# Nanobody mutations against an SsgA family regulator

The target was the SsgA family sporulation/cell division regulator from Actinomycetes.

Target sequence: MGHLARQTALPQAHDPRPQGGWDKSWYQVHTDIFEASFLPNGLMDLDVVCNAHVLVHLPDGSQWSATVFTITEVERLMVSGPGSDEALGGAYFRVPDALIVRNPGIDNITQVIARLIETDTFADIFQRLNECPRA

Starting nanobody, numbered sequentially: QVQLVESGGGLVQAGGSLRLSCVVSGSVSSNNPMGWYRQAPGKQRELVAAIASFINTNYVDSVKGRFTISKDNAKKTVYLQMNSLKPEDTADYFCNLYRGSRRDTDVWGQGTQVTVSS

Backbone model:
Amino acid sequence: MGHLARQTALPQAHDPRPQGGWDKSWYQVHTDIFEASFLPNGLMDLDVVCNAHVLVHLPDGSQWSATVFTITEVERLMVSGPGSDEALGGAYFRVPDALIVRNPGIDNITQVIARLIETDTFADIFQRLNECPRA
Amino acid sequence: QVQLVESGGGLVQAGGSLRLSCVVSGSVSSNNPMGWYRQAPGKQRELVAAIASFINTNYVDSVKGRFTISKDNAKKTVYLQMNSLKPEDTADYFCNLYRGSRRDTDVWGQGTQVTVSS
């Protein structure tokens, strides 16, 4: 049973923003300037997603990917996640194309992606998946 | 063009194990997410497991703890290790390359049959 004192009681149920949708096991978001697909690790609660693989499609037809983690999820993975034994018991974390965010959730990650595109830093982080020259 | 070829299916007794393989050919990044789906006769195709990396995986609840998806980028191969098999795991198993776009359709393999006898 939820408590009204915990947080805004209505945002998930009454959010007026355009919502994404599920495609198979992927959650898709459509914005004016990109489409993103998320594979969340574990639970399907979009507000607490802290570990997700993200595919981004840009208007020029390019397809890109990164893995997004929160700081707390990185620490959890270093302590007890896959590969931690090989990393000197979690002394370091190495995942190619990682984007680290402070706050969880699909909405936050989407906003971060939009900012990376706006500042022309997107390609420094996301890896291009298709080699097709642009039209 | 990308092609996916599954192998490793067969007949096995309940409690047994099988390892499915999906070999990827063609021009595709190893970072494209992949997965295994299954379809029993008269049923809809359902997700079994998905992988983007060795850290980023997802499983349907009915196979958690029994099945493991993994990826060998050097061999361009995705595996599904299936342990403690049950008769309800009987199905055609399909490999999928996820594109995540209305512009590009997913790529599917031809399937490999798994039959688990009691």

All structures and binding outcomes below were computed, with no affinity measurements behind them.

## R99→N and R103→E

The CDR3 mutations R99→N and R103→E left the ranking essentially unchanged, and the starting design remained the baseline. N99 kept the backbone hydrogen bonds to target H57 and Q63, which evidently did not require arginine. R103 had only grazed target P59, and E103 found no stable partner, so the charge reversal probably had little to disturb.

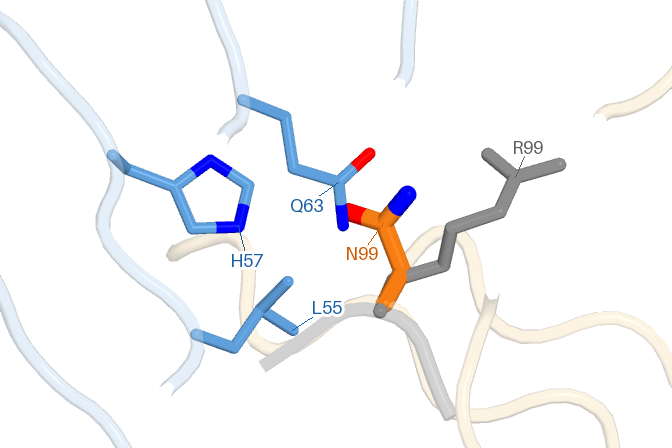
R99→N beside target L55, H57 and Q63, with the old side chain gray, the new one orange and target residues blue. Here and below, any dashes link polar atoms that lie close in one sampled model; the discussion ignores those that don't recur across predictions.

## R99→K and G100→T

Pairing R99→K with G100→T was disfavored by the calculation. K99 preserved the charge but lost the backbone hydrogen bonds to target H57 and Q63. T100 rested against target L55, giving up glycine's backbone bond to target S37. A branched residue may have restricted the loop geometry those bonds needed.

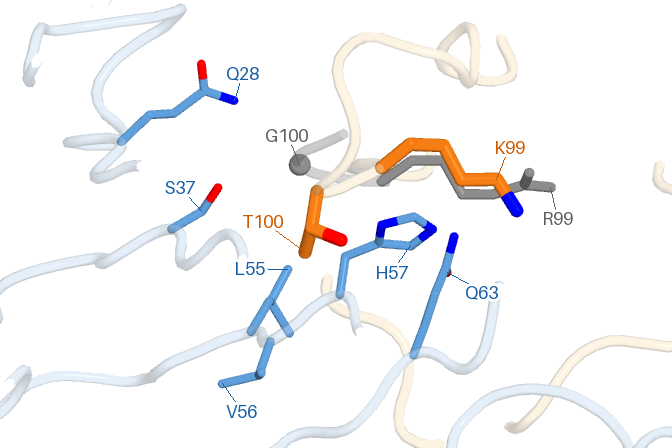
G100→T and R99→K with target Q28, S37, L55, H57 and Q63.

## P33→L and S101→R

The variant carrying P33→L in CDR1 and S101→R in CDR3 ranked far worse. In the baseline, P33 lay against target W26 and L55, and S101 against target H57. Larger side chains may have crowded these sites, but the variant could not be placed reliably, leaving the cause unresolved.

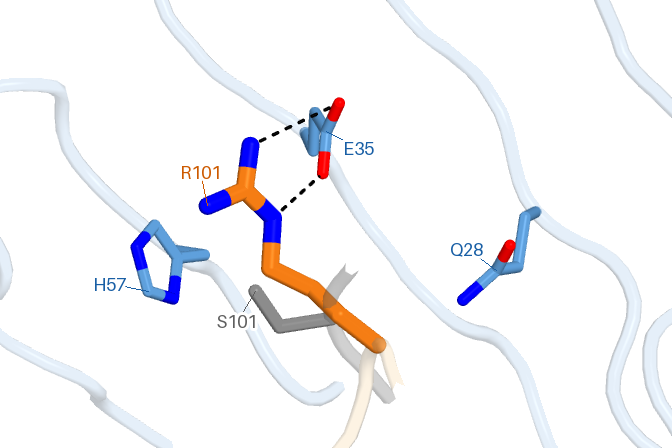
S101→R with target Q28, E35 and H57.

## A52→G and Y98→T

The calculation strongly disfavored A52→G in CDR2 with Y98→T in CDR3, and no dependable binding geometry emerged. A52 had contacted target H53. Y98 had hydrogen-bonded to target D23 and Q28 while lying against W26, S37 and L55. Threonine lacks tyrosine's reach and aromatic surface, a plausible cause, although removing the alanine methyl could also have mattered.

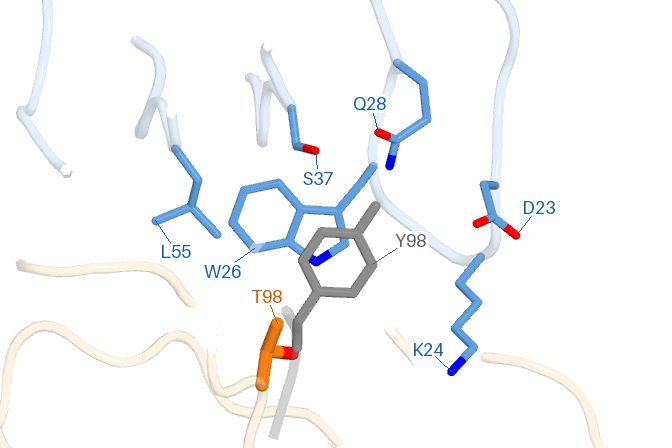
Y98→T with target D23, W26, Q28, S37 and L55.

## N56→R and R99→G

With N56→R in CDR2 and R99→G, the nanobody ranked worse. R56 retained the hydrogen bond to target N51 and reached L39 and N41, but left H53. G99 kept the backbone bond to target H57 while losing that to Q63, and binder R102 lost its salt bridge to target E35. Glycine may have loosened CDR3, though its effect was not isolated.

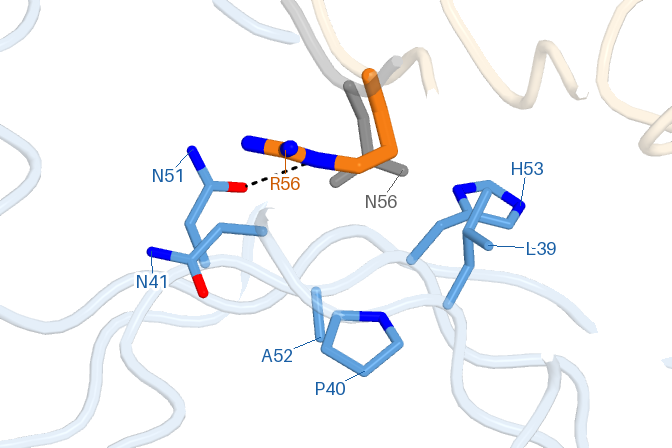
N56→R with target L39, N41, N51 and H53.

## A50→I and G100→Y

Combining A50→I in CDR2 with G100→Y was disfavored. I50 contacted target L39, as alanine had. Y100 spread over target L55, Q63 and L129, but the backbone bond from position 100 to target S37 disappeared, as did contact between binder L47 and target S25. The added nonpolar surface apparently did not offset these losses.

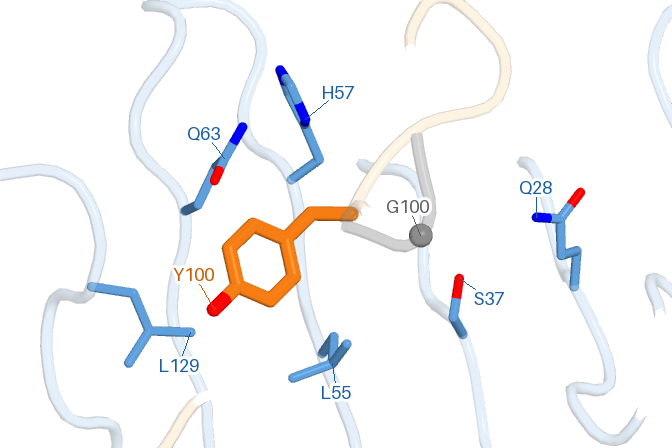
G100→Y with target S37, L55, Q63 and L129.

## P33→Y and R103→G

The P33→Y and R103→G variant ranked worse, and its position on the target was uncertain. R103 had been peripheral, whereas P33 had met target W26 and L55. Replacing the compact, rigid proline with a bulky aromatic residue therefore seemed the likelier cause.

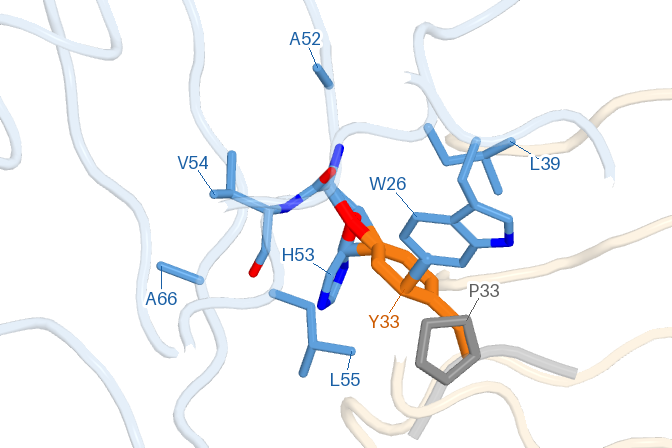
P33→Y with target W26, L39, H53 and L55.

## N58→L and G100→V

The calculation disfavored N58→L in CDR2 together with G100→V. L58 extended the existing contact with target L39 to G42 and L43, and V100 lay against target A36, S37, L55, H57 and Q63. However, the backbone bonds from binder position 100 to target S37 and from binder R99 to target H57 were lost. Extra packing appeared to be a poor substitute for them.

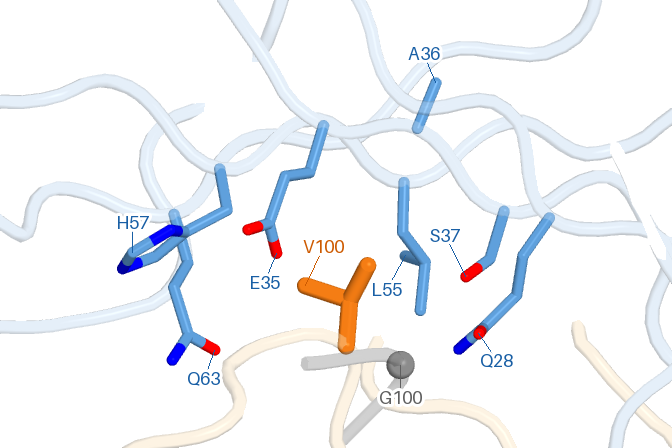
G100→V with target A36, S37, L55, H57 and Q63.

## A50→L and R99→N

Introducing A50→L with R99→N gave a worse ranking. L50 still met target L39, but framework residues Y37 and L47 lost contact with target K24 and S25, respectively. N99 lacked the backbone bonds to target H57 and Q63. Because R99→N had been tolerated alongside R103→E, the bulkier L50 may have been responsible, perhaps by holding the framework away from the target.

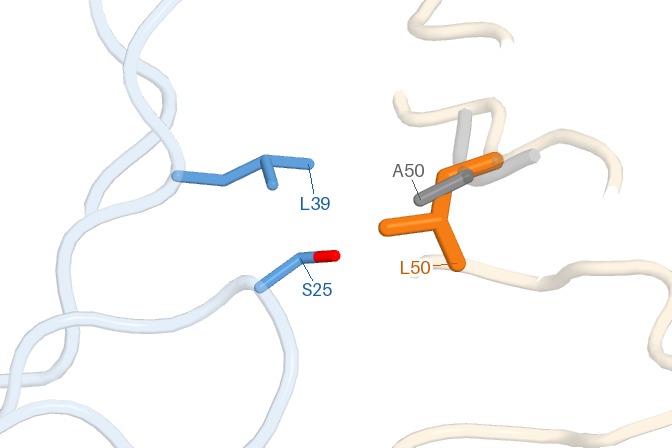
A50→L with target S25 and L39.

## A52→E and Y98→K

Together, A52→E and Y98→K ranked far worse and yielded no reliable complex. Charged side chains replaced both the methyl group against target H53 and the aromatic ring against target W26 and L55. Burying either charge could have been costly, and the two effects could not be separated.

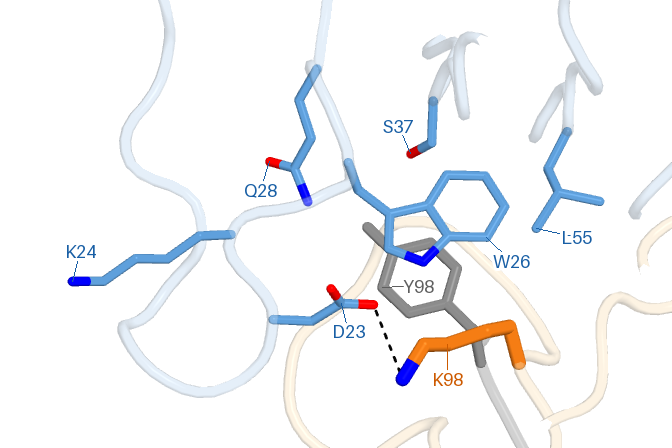
Y98→K with target D23, W26, Q28 and L55.

## Y98→S and R99→L

The variant with Y98→S and R99→L was disfavored. The short S98 only brushed target W26 and L55 and lacked tyrosine's hydrogen bonds to target D23 and Q28. L99 lost the backbone bonds to target H57 and Q63. New bonds from binder T57 to target N41 and from binder N58 to target P40 apparently did not compensate.

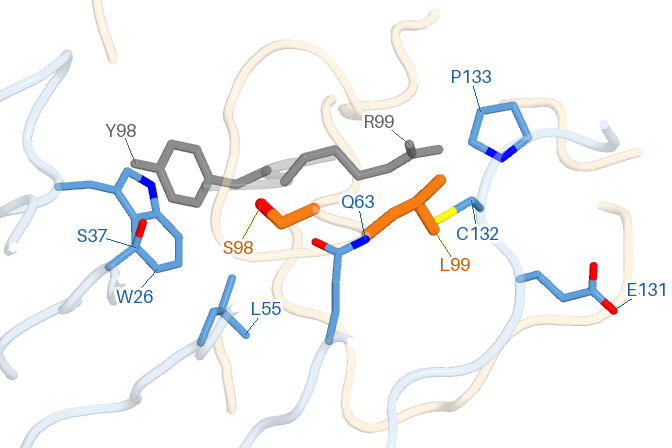
Y98→S and R99→L with target W26, S37, L55 and Q63.

## N32→R and N56→W

With N32→R in CDR1 and N56→W, the nanobody ranked far better and became the baseline. N32 had scarcely reached the target, whereas R32 hydrogen-bonded to target Q63, lay along L129 and formed a salt bridge with E131. W56 preserved the hydrogen bond to target N51 and the contact with H53, while also covering target L39, N41, A52 and T67.

Tryptophan's broad ring and hydrogen-bond donor plausibly suited this partly polar strand surface, and arginine offered the length and charge to reach an acidic loop residue. Either mutation could have driven the gain, which came despite binder N31 losing its bonds to target H53, D97 and Q127.

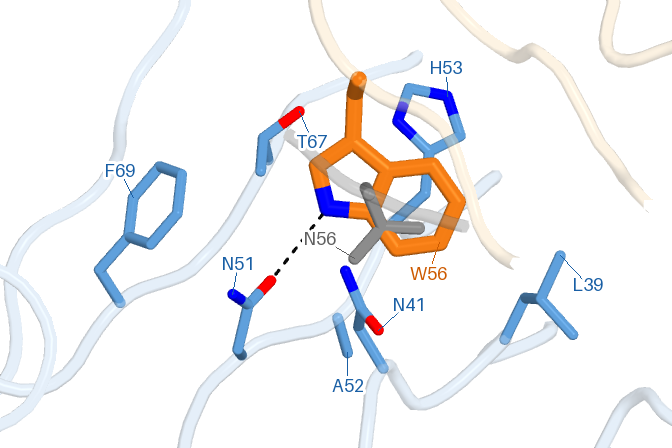
N56→W with target L39, N41, N51, A52, H53 and T67.

## R32→H and N58→T

The calculation favored R32→H with N58→T, and both were carried forward. N58 had bonded to the backbone of target P40 and touched N41. T58 instead hydrogen-bonded to target N41 and contacted both it and L39, consistent with threonine's paired hydroxyl and methyl groups.

H32 stayed against target L129 but gave up the Q63 hydrogen bond and E131 salt bridge. The new T58 contacts, with bonds from binder N31 to target Q127 and from binder Y37 to the target K24 backbone, may have outweighed that loss.

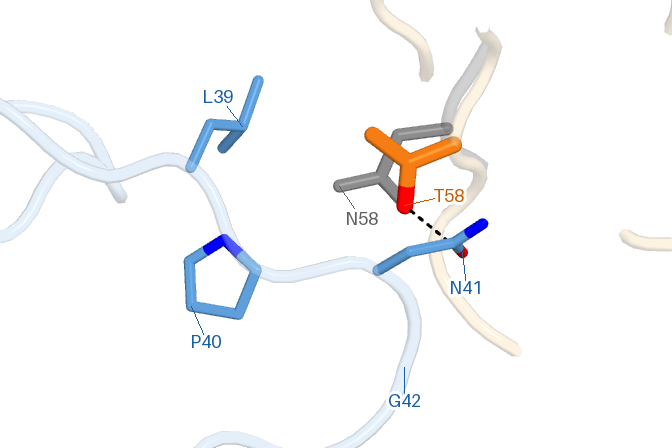
N58→T with target L39, P40, N41 and G42.

## W56→N and Y98→F

The reversion W56→N, combined with Y98→F, ranked far worse, and the nanobody shifted on the target. N56 retained only target N51 and H53 from tryptophan's broad footprint, and binder T58 disengaged from target N41. F98 still lay against target W26, S37 and L55 but, lacking a hydroxyl, lost the bonds to D23 and Q28. Both mutations probably contributed, in unknown proportions.

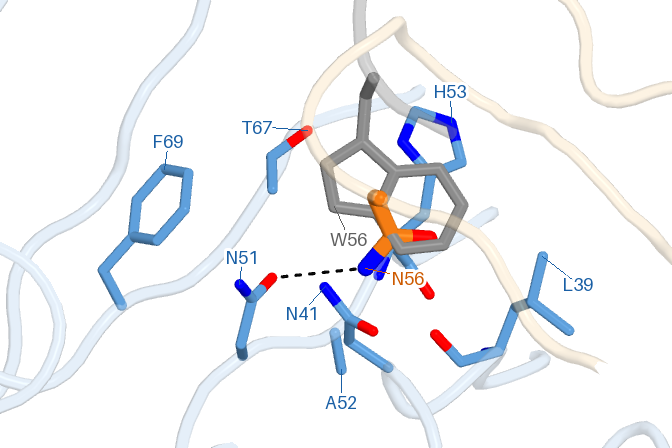
W56→N with target L39, N41, N51, H53, T67 and F69.

## H32→R and S53→G

Pairing H32→R with S53→G in CDR2 was favored, and this variant became the baseline. R32 recovered the hydrogen bond to target Q63 and the salt bridge with E131, while binder S29 regained its backbone bond to target E131.

S53 had made no stable contact, and G53 only skimmed target H53 and D97, but neighboring binder F54 gained contact with target D97. Glycine may have let CDR2 settle closer. Since swaps in both directions at position 32 accompanied gains, arginine alone could not be credited.

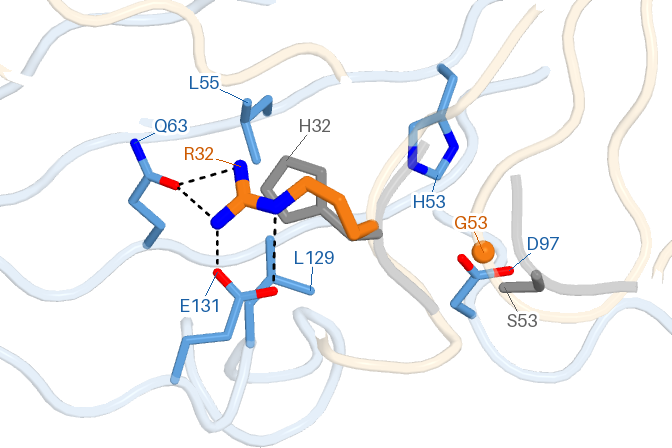
H32→R and S53→G with target H53, Q63, D97, L129 and E131.

## Y98→K and G100→E

The calculation strongly disfavored Y98→K with G100→E and gave no trustworthy placement. Y98 had hydrogen-bonded to target D23, Q28 and S37 while contacting K24, W26 and L55, a combination lysine was unlikely to reproduce. G100 had lightly touched a patch that included target E35, so glutamate may have added both crowding and repulsion.

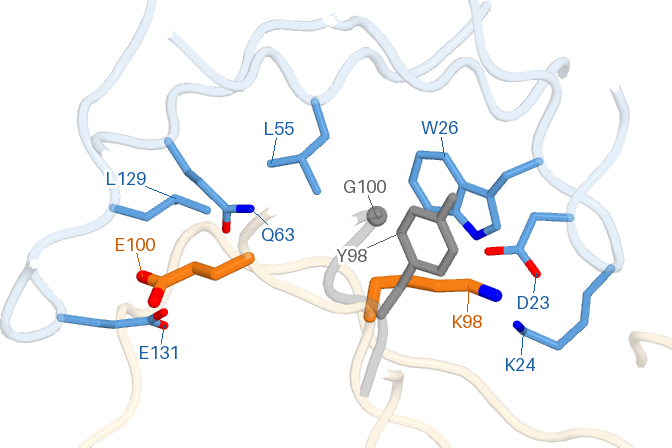
Y98→K and G100→E superimposed on the baseline pose, with target D23, K24, W26, L55, Q63, L129 and E131.

## Y59→K and N96→D

The variant bearing Y59→K in CDR2 and N96→D in CDR3 ranked worse. Y59 had only grazed target N41, and N96, K59 and D96 made no persistent target contact, so direct interactions did not explain the result. Binder L47 lost contact with target L39, and binder Y98 with target K24, suggesting an indirect effect.

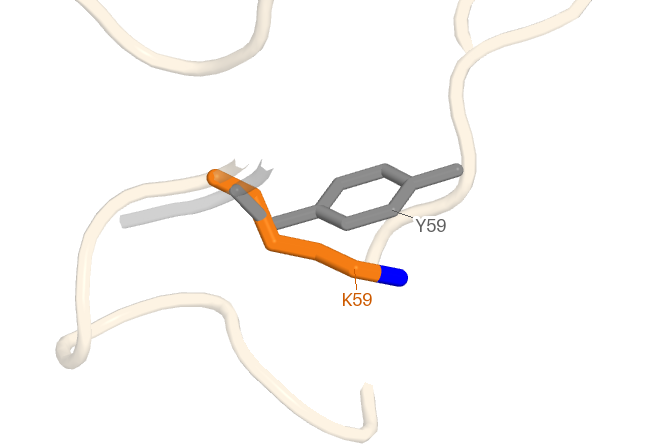
Y59→K, with no target residue near enough to be drawn.

## Final design

The best design carried N32→R, S53→G, N56→W and N58→T. It ranked far better than the starting nanobody, and its interface was predicted with confidence.

Final sequence: QVQLVESGGGLVQAGGSLRLSCVVSGSVSSNRPMGWYRQAPGKQRELVAAIAGFIWTTYVDSVKGRFTISKDNAKKTVYLQMNSLKPEDTADYFCNLYRGSRRDTDVWGQGTQVTVSS

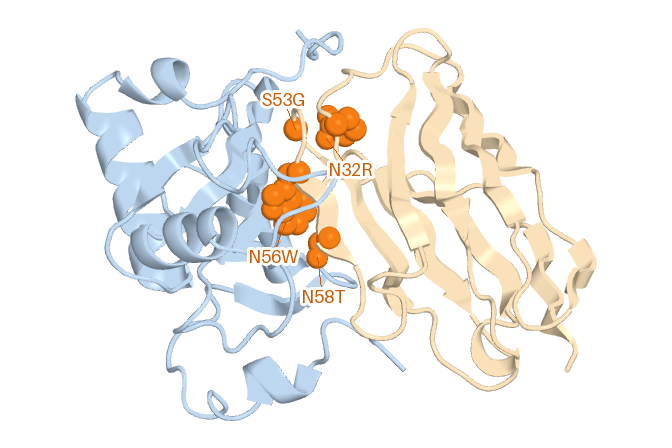
The whole final complex, with the target pale blue, the binder pale orange and side chains differing from the start as orange spheres.

## What the predictions favored

The predictions favored aromatic residues able to hydrogen-bond at binder positions 56 and 98. W56 covered the target surface around L39, H53 and T67 while bonding to N51. Y98 lay against target W26 and L55 while bonding to D23, Q28 and S37, and every variant that replaced it ranked worse or far worse.

Around these residues, the preferred binder had a small polar T58 beside target N41 and a long, cationic R32 reaching target Q63 and E131, although histidine was also accommodated at 32. Binder S29 engaged target E131, the R99 backbone bonded to target Q63, and D106 paired with target K24. Hydrophobic F54 and I55 met the target loop around V95 and P96.

Compact residues were preferred at binder P33, A50, A52, G53 and G100. The calculations argued against bulk at 33, 50 or 100, charge at 52 or 98, and extra packing gained at the expense of CDR3 backbone hydrogen bonds. Because mutations were always made in pairs, each single-position preference remained an inference.